Q: The target is Arabidopsis thaliana Protein CENTRORADIALIS-like: MARISSDPLMVGRVIGDVVDNCLQAVKMTVTYNSDKQVYNGHELFPSVVTYKPKVEVHGGDMRSFFTLVMTDPDVPGPSDPYLREHLHWIVTDIPGTTDVSFGKEIIGYEMPRPNIGIHRFVYLLFKQTRRGSVVSVPSYRDQFNTREFAHENDLGLPVAAVFFNCQRETAARRR
The starting minibinder is: EERRRRRREEEAKELFKELFNALYDLLEEAEDEGSTPSSLRRKLRAFLAAIAAFARFLANSDNPEFRRLFARFLGFFASLV

The two are predicted to dock like this:
């Protein structure tokens, strides 16, 4: 009970809207522009997240392989997300103790471009059963289903997650 | 200069990926029931060549990040043997 009320993935409804739970078994750091490390609920401008970040995996060993998924559950907007989810990035075969640049990018990084409201941009890290085990590749980004993708590739529950909030740049700067 | 540094960093990443993949190709071959001695020798040679290539790159590099990466890799490899 108390743990649920203090867990930002529960409070931010990433658990629920995107995945059923997160094991938090591995530390993942997501850093934009060499110095902006993402924390849960962090508000970032689109201009800050234009280019792919460094994503480090601080756990497992080099025998372990990981899949990174970046997704937006709030499409076209958070009030009525009937196009949930929009897929932004998938990188597979990331060796433990390394970073995303050593993996295989199967869906390229697409910068956040939210137009309606504040969207969550969710990073999820899954542990693979073995090197090369992710074979079911999505053919489109819209109406992506993270749970289904994970199930199809035997990824289980995510072992790490972090999300940031982002809205249209002009709206963010006018406050 | 910035162009040269970026090119060297990209080279380091590619060499490490080749090294890492060569190790795993070798490990997977060693566990394959259909493996032959000649196939295993080929993958061992590829792995040793990749080690040598990355070591040569490090001998000409001042970037401590890649030296630390190689050290972690060697520790991992040593734990397998």
């Amino acid at each position: 009970m108390a743990r649920i009320s203090s867990d930002p993935l529960m409070v931010g409804r990433v658990i629920g809207d995107v995945v059923d739970n997160c094991l938090q078994a591995v530390k993942m750091t997501v850093t934009y522009n060499s110095d902006k490390q993402v924390y849960n609920g962090h508000e970032l401008f689109p201009s800050v997240v234009t280019y792919k970040p460094k994503v480090e995996v601080h756990g497992g060993d080099m025998r372990s392989f990981f899949t990174l998924v970046m997704t937006d559950p709030d499409v076209p907007g958070p009030s009525d997300p009937y196009l949930r989810e929009h897929l932004h990035w998938i990188v597979t075969d990331i060796p433990g103790t390394t970073d995303v640049s050593f993996g295989k990018e199967i869906i390229g990084y697409e910068m956040p471009r939210p137009n309606i409201g504040i969207h969550r941009f969710v990073y999820l890290l899954f542990k693979q059963t073995r090197r090369g085990s992710v074979v079911s590749v999505p053919s489109y980004r819209d109406q992506f289903n993270t749970r289904e993708f994970a199930h199809e590739n035997d990824l289980g529950l995510p072992v790490a997650a972090v999300f940031f909030n982002c809205q249209r740049e002009t709206a963010a700067r006018r406050r | 200069e910035e162009r040269r540094r970026r090119r060297r960093e990209e080279e380091a990443k590619e060499l490490f990926k080749e090294l890492f993949n060569a190790l795993y190709d070798l490990l997977e071959e060693a566990e394959d029931e259909g493996s032959t001695p000649s196939s295993l020798r080929r993958k061992l040679r590829a792995f040793l060549a990749a080690i040598a290539a990355f070591a040569r790159f490090l001998a000409n590099s001042d970037n401590p990040e890649f030296r630390r990466l190689f050290a972690r890799f060697l520790g991992f490899f040593a734990s397998l043997v």

A: Every structure and binding verdict here comes from computation rather than experiment.

Q: Binder F20 rests against target M62, F65 and P95, and binder R72 hydrogen-bonds to target T97's backbone. Do F20->A and R72->E compromise predicted binding relative to the starting design?

A: Yes, they compromise it. No reliable pose emerges. Alanine may leave that hydrophobic patch uncovered, though the changes can't be separated.

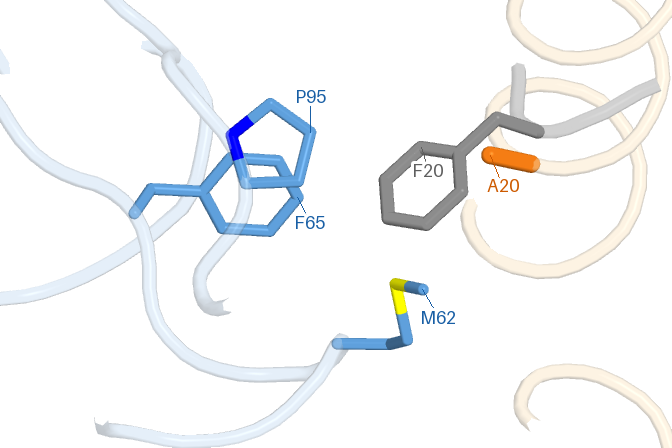
F20->A beside target M62, F65 and P95, with the old side chain gray, the new orange and target residues blue. These views use one predicted model apiece and draw its polar contacts as dashes; some don't hold up in repeat predictions, and the text doesn't count them.

Q: Binder Y24 hydrogen-bonds to the backbone of target M62 and R63 and lies against F65 and R131; binder L80 grazes R63. Do Y24->R and L80->D give the target a stronger predicted partner?

A: No, a far weaker one, with no dependable placement. Losing tyrosine's ring and putting positive charge near the target's arginines could both hurt.

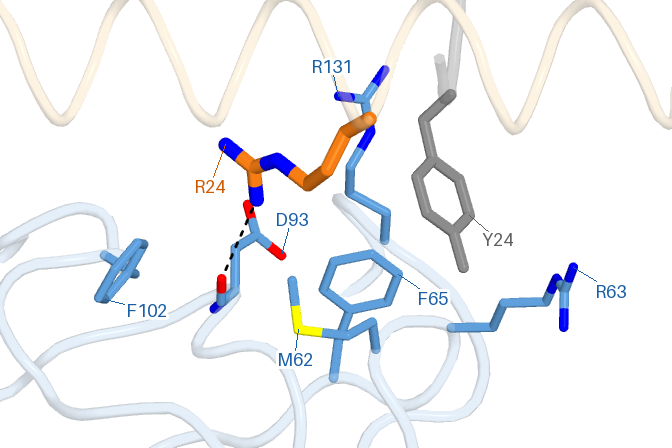
Y24->R with target M62, R63, F65 and R131.

Q: How would Y24->V, at that same tyrosine, and E65->W, at a binder position without steady contact, change the interaction?

A: They are predicted to weaken it, leaving the pose uncertain. Valine lacks tyrosine's reach and hydroxyl, though the tryptophan may contribute too.

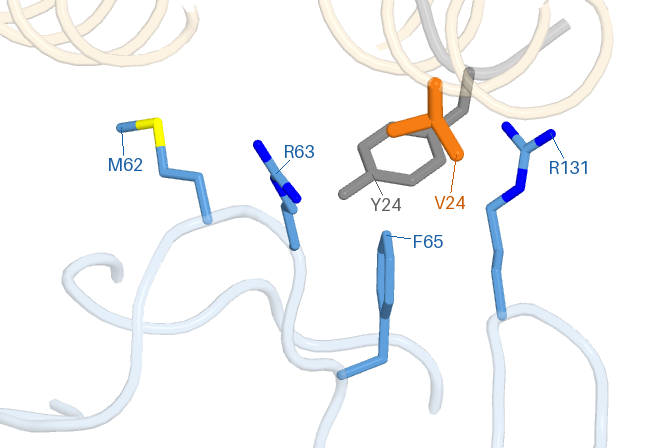
Y24->V with target M62, R63, F65 and R131.

Q: Binder E1, in a loop, and A49, on helix 2, make no lasting target contact. Where does the mutant with E1->D and A49->R stand?

A: About level in predicted binding, so the starting design stays. Neither new residue engages the target, which probably explains the tolerance.

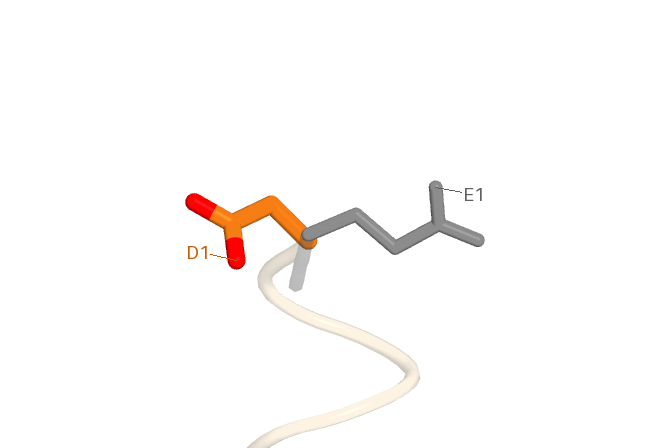
E1->D, with the old binder laid onto the new pose and no target residue nearby.

Q: On binder helix 1, K13 leans on target S101 and F102, and N21 hydrogen-bonds to target R131. Do K13->R and N21->I compromise predicted binding?

A: Yes, severely, and no trustworthy pose remains. Isoleucine's side chain cannot hydrogen-bond to R131, making it the likelier culprit, since arginine preserves lysine's charge.

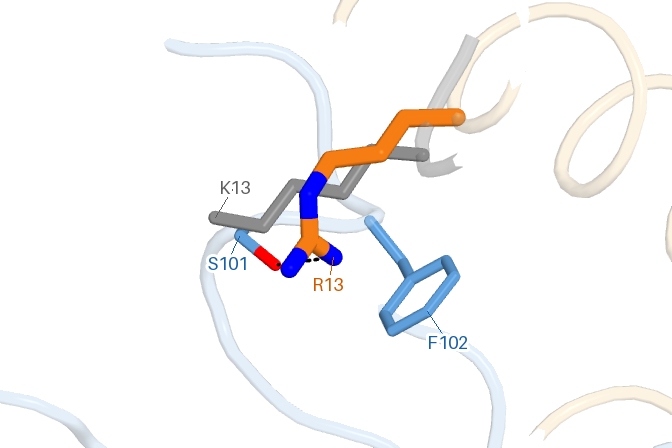
K13->R with target S101 and F102.

Q: Binder F16 sits against target M62 and F102, near binder F20's patch. Do F16->R and F20->I make a stronger predicted partner?

A: No, a weaker one, without a convincing pose. Arginine brings charge to a greasy surface, and isoleucine's early branch may fit poorly.

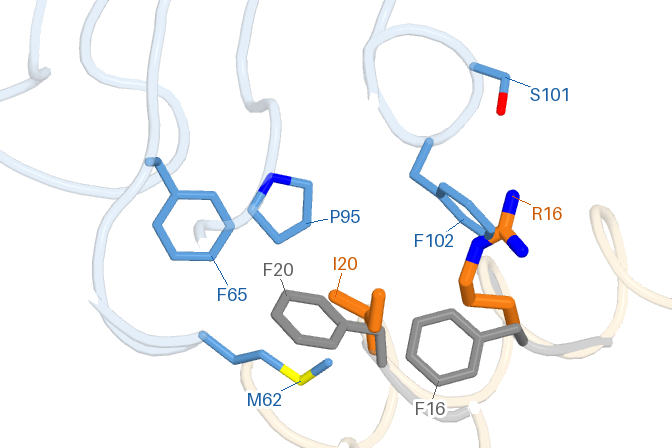
F20->I and F16->R, laid onto the earlier pose, with target M62, F65, P95 and F102.

Q: Binder E28 forms a salt bridge with target R131. How would E28->W, together with F20->W in the hydrophobic patch, change the interaction?

A: They are expected to weaken it greatly, and the placement is unresolved. Tryptophan can't supply the salt bridge and may crowd position 20.

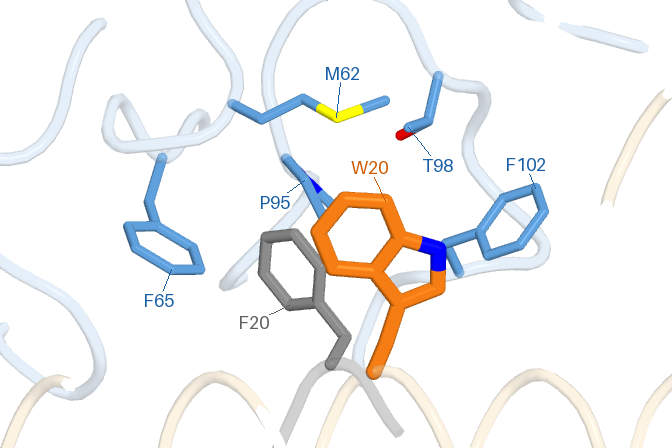
F20->W with target M62, F65, P95, T98 and F102.

Q: Binder E11 has no steady contact, while F20 covers target M62, F65 and P95. Where does the mutant with E11->H and F20->L stand?

A: Far ahead in the predictions, and it becomes the running best. L20 only brushes target M62 and P95, while binder L27 now meets target R63 and binder F76 meets D61. H11 stays clear of the target, so leucine is the likelier cause, perhaps letting the helices settle better, though it isn't isolated.

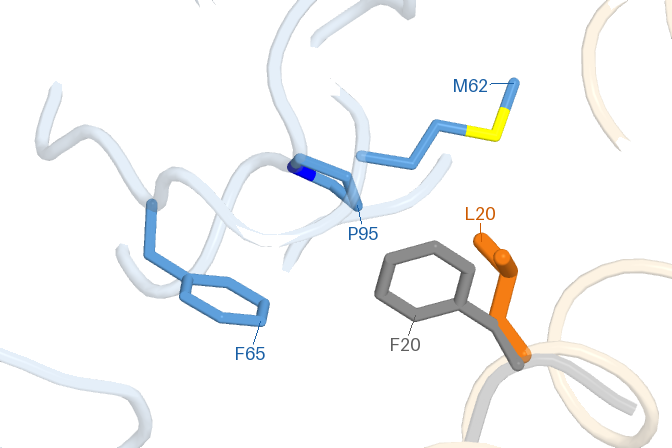
F20->L with target M62, F65 and P95.

Q: Binder K13 touches target S101 and F102, and binder R72 bonds to T97's backbone. Do K13->R and R72->E compromise predicted binding relative to the running best?

A: No, they improve it, and both carry forward. R13 keeps F102, forms a salt bridge with target D99 and hydrogen-bonds to S101, despite the positive K54 nearby. E72 lies against target M62 and T97. Binder Y24 gains packing on M62 and P95, although the L27 and F76 gains vanish, as does binder E31's salt bridge with R63. Both changes appeared in weaker mutants, so their companions there, N21->I and F20->A, look more suspect.

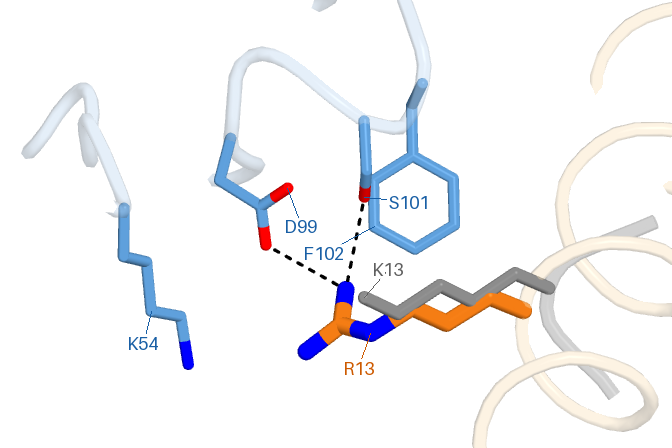
K13->R with target K54, D99, S101 and F102.

Q: Binder D25 pairs with target R131, and binder E65 now pairs with target K54, near the like-charged D99. Do D25->E and E65->R make a stronger predicted partner?

A: No, a much weaker one. E25 loses R131, suggesting that length matters as well as charge. R65 sits by the positive K54 and takes over the bonds to D99 and S101 that binder R13 loses, so the arginines may compete.

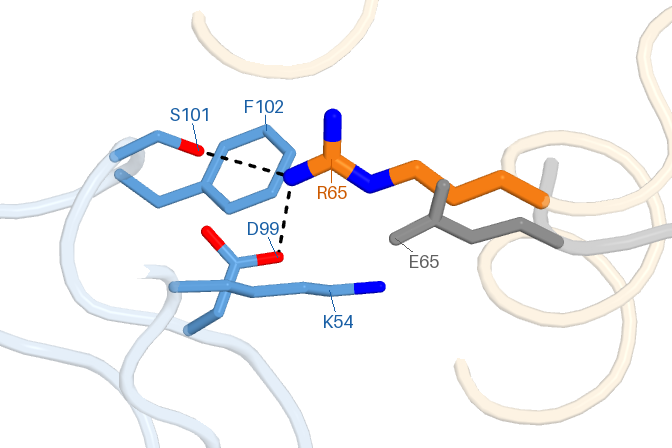
E65->R with target K54, D99, S101 and F102.

Q: On binder helix 3, E72 contacts target M62 and T97, and F76 contacts M62 and R63. How would E72->L and F76->L change the interaction?

A: The prediction is that they weaken it. L72 only skims its partners, and L76 keeps M62 but loses R63, which binder L80 picks up. Binder R68 also loses its bond to T97's backbone. Leucines may cover this surface less well.

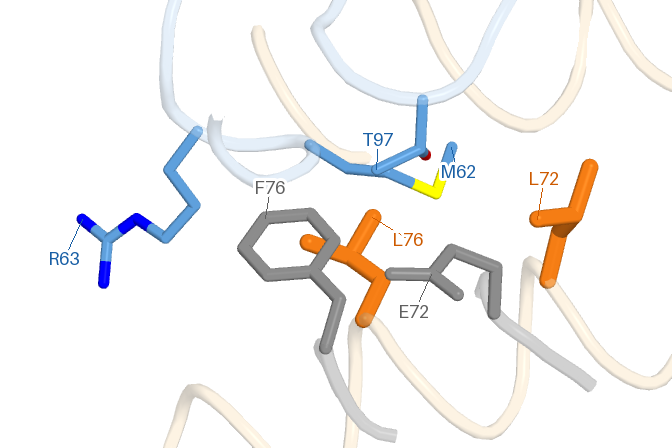
F76->L and E72->L with target M62, R63 and T97.

Q: Neither binder A12 nor F66 touches the target consistently. Where does the mutant with A12->L and F66->M stand?

A: Ahead in predicted binding, making it the running best. L12 stays off the target and M66 lightly touches F102. Binder K17 gains a hydrogen bond to target S101's backbone, while binder E65 nears the like-charged E56. The helices may shift subtly, but the contacts don't fully explain the gain.

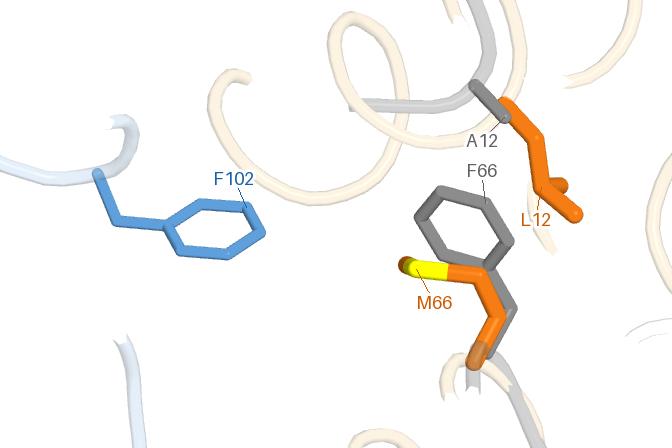
F66->M and A12->L with target F102.

Q: Binder S35, in a loop, and I51, on helix 2, lack steady contacts. Do S35->G and I51->Y compromise predicted binding?

A: No, they roughly match the running best, which stays. Both remain off the interface, and binder S79 loses a hydrogen bond to target R63 at little apparent cost.

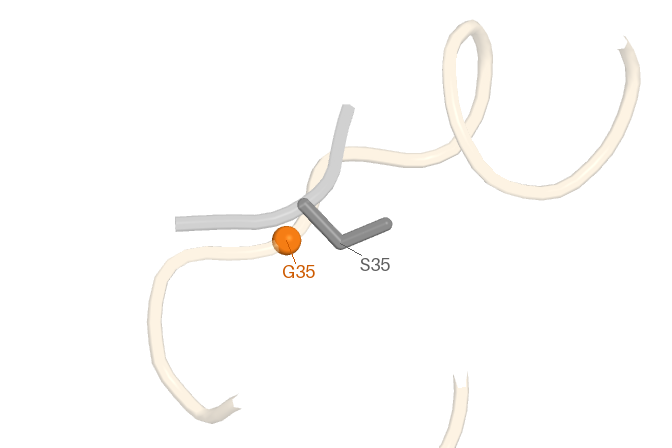
S35->G, with no target residue close enough to draw.

Q: Binder R13 engages target D99, S101 and F102, while binder E65 pairs with K54. Do R13->V and E65->Y make a stronger predicted partner?

A: No, a weaker one. V13 retains only F102, and Y65 lies against K54 and hydrogen-bonds to D99. Binder L20 and E72 also slip off M62. The lost salt bridges probably outweigh the relief from like charges.

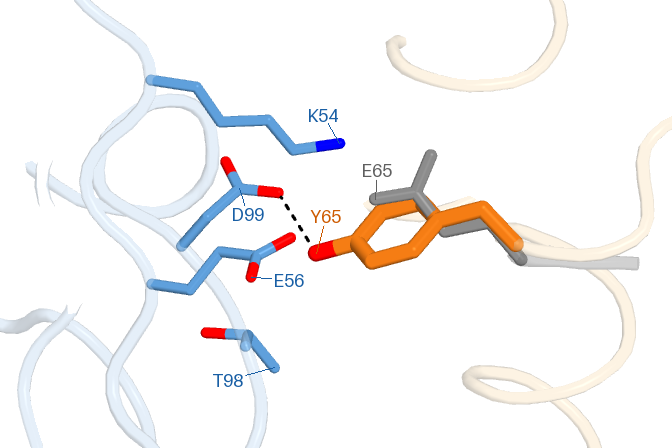
E65->Y with target K54, E56, T98 and D99.

Q: Binder F16 spans target M62 and F102; binder K17 touches F102 and bonds to the backbone of S101 and G103. How would F16->Y and K17->R change the interaction?

A: They are predicted to weaken it sharply. Y16 loses M62 and R17 loses G103, while binder L20 leaves M62 and Y24 leaves P95. The fit may be too close for an added hydroxyl or a larger charged tip.

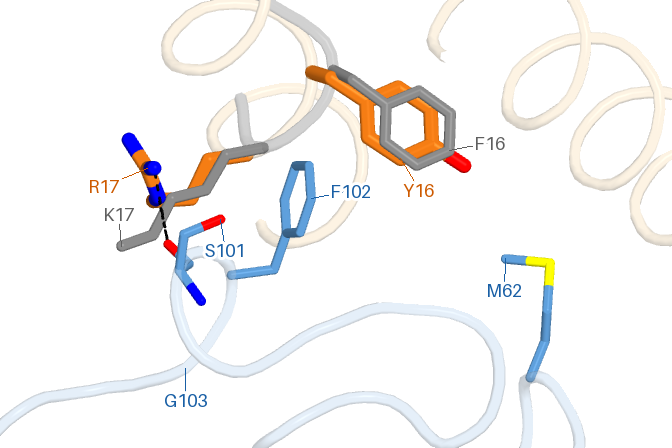
K17->R and F16->Y with target M62, S101, F102 and G103.

Q: Binder L20 rests on target M62, and binder E28 pairs with R131. Where does the mutant with L20->D and E28->Q stand?

A: Far behind in the predictions, and in a different pose. D20 hydrogen-bonds to target N115, and Q28 grazes E169. Charge on the hydrophobic patch and a lost salt bridge plausibly dislodge the binder.

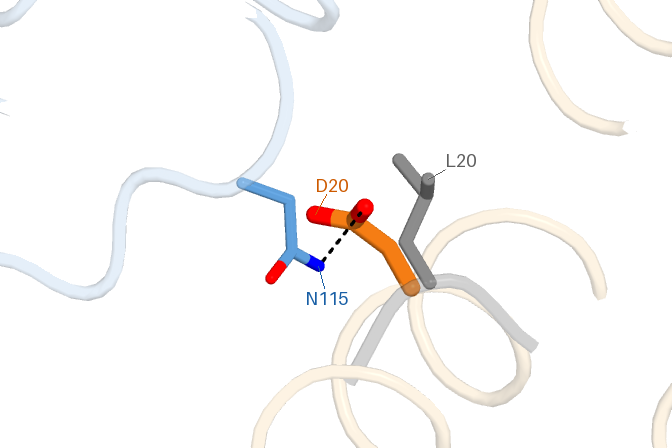
L20->D with target N115, the old binder laid onto the new pose.

Q: Which design is best overall?

A: The one carrying E11->H, A12->L, K13->R, F20->L, F66->M and R72->E. It is predicted to bind far better than the start, with a confidently modelled interface: EERRRRRREEHLRELFKELLNALYDLLEEAEDEGSTPSSLRRKLRAFLAAIAAFARFLANSDNPEMRRLFAEFLGFFASLV

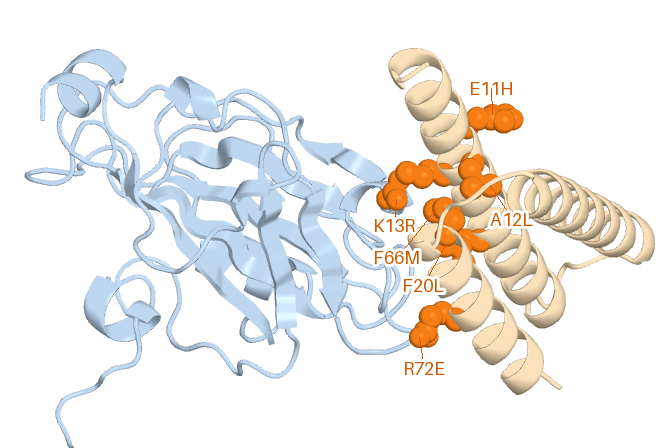
The final complex, with the target pale blue, the binder pale orange and side chains differing from the start as orange spheres.

Q: What does this target want from a binder?

A: The predictions favor hydrophobic cover from helices 1 and 3 over target M62 and F102, supplied by binder F16, L20, L69, F73 and F76. Position 20 does best with medium-sized leucine, and position 24 with a tyrosine that lies against target F65, P95 and R131 and bonds to M62's backbone.

Around that core, they favor polar partners: binder N21, D25 and E28 for target R131, R13 for D99 and S101, K17 for the backbone of S101 and G103, E65 for K54, and R68 and E72 beside T97.

Changes came in pairs, so individual blame is tentative. Still, the predictions argue against charge at binder 16 or 20, alanine or tryptophan at 20, replacing Y24, disturbing the partners of target R131, and a competing arginine at binder 65. Even conservative swaps deserve caution at the interface, whereas the loop and helix 2 positions tried appear tolerant.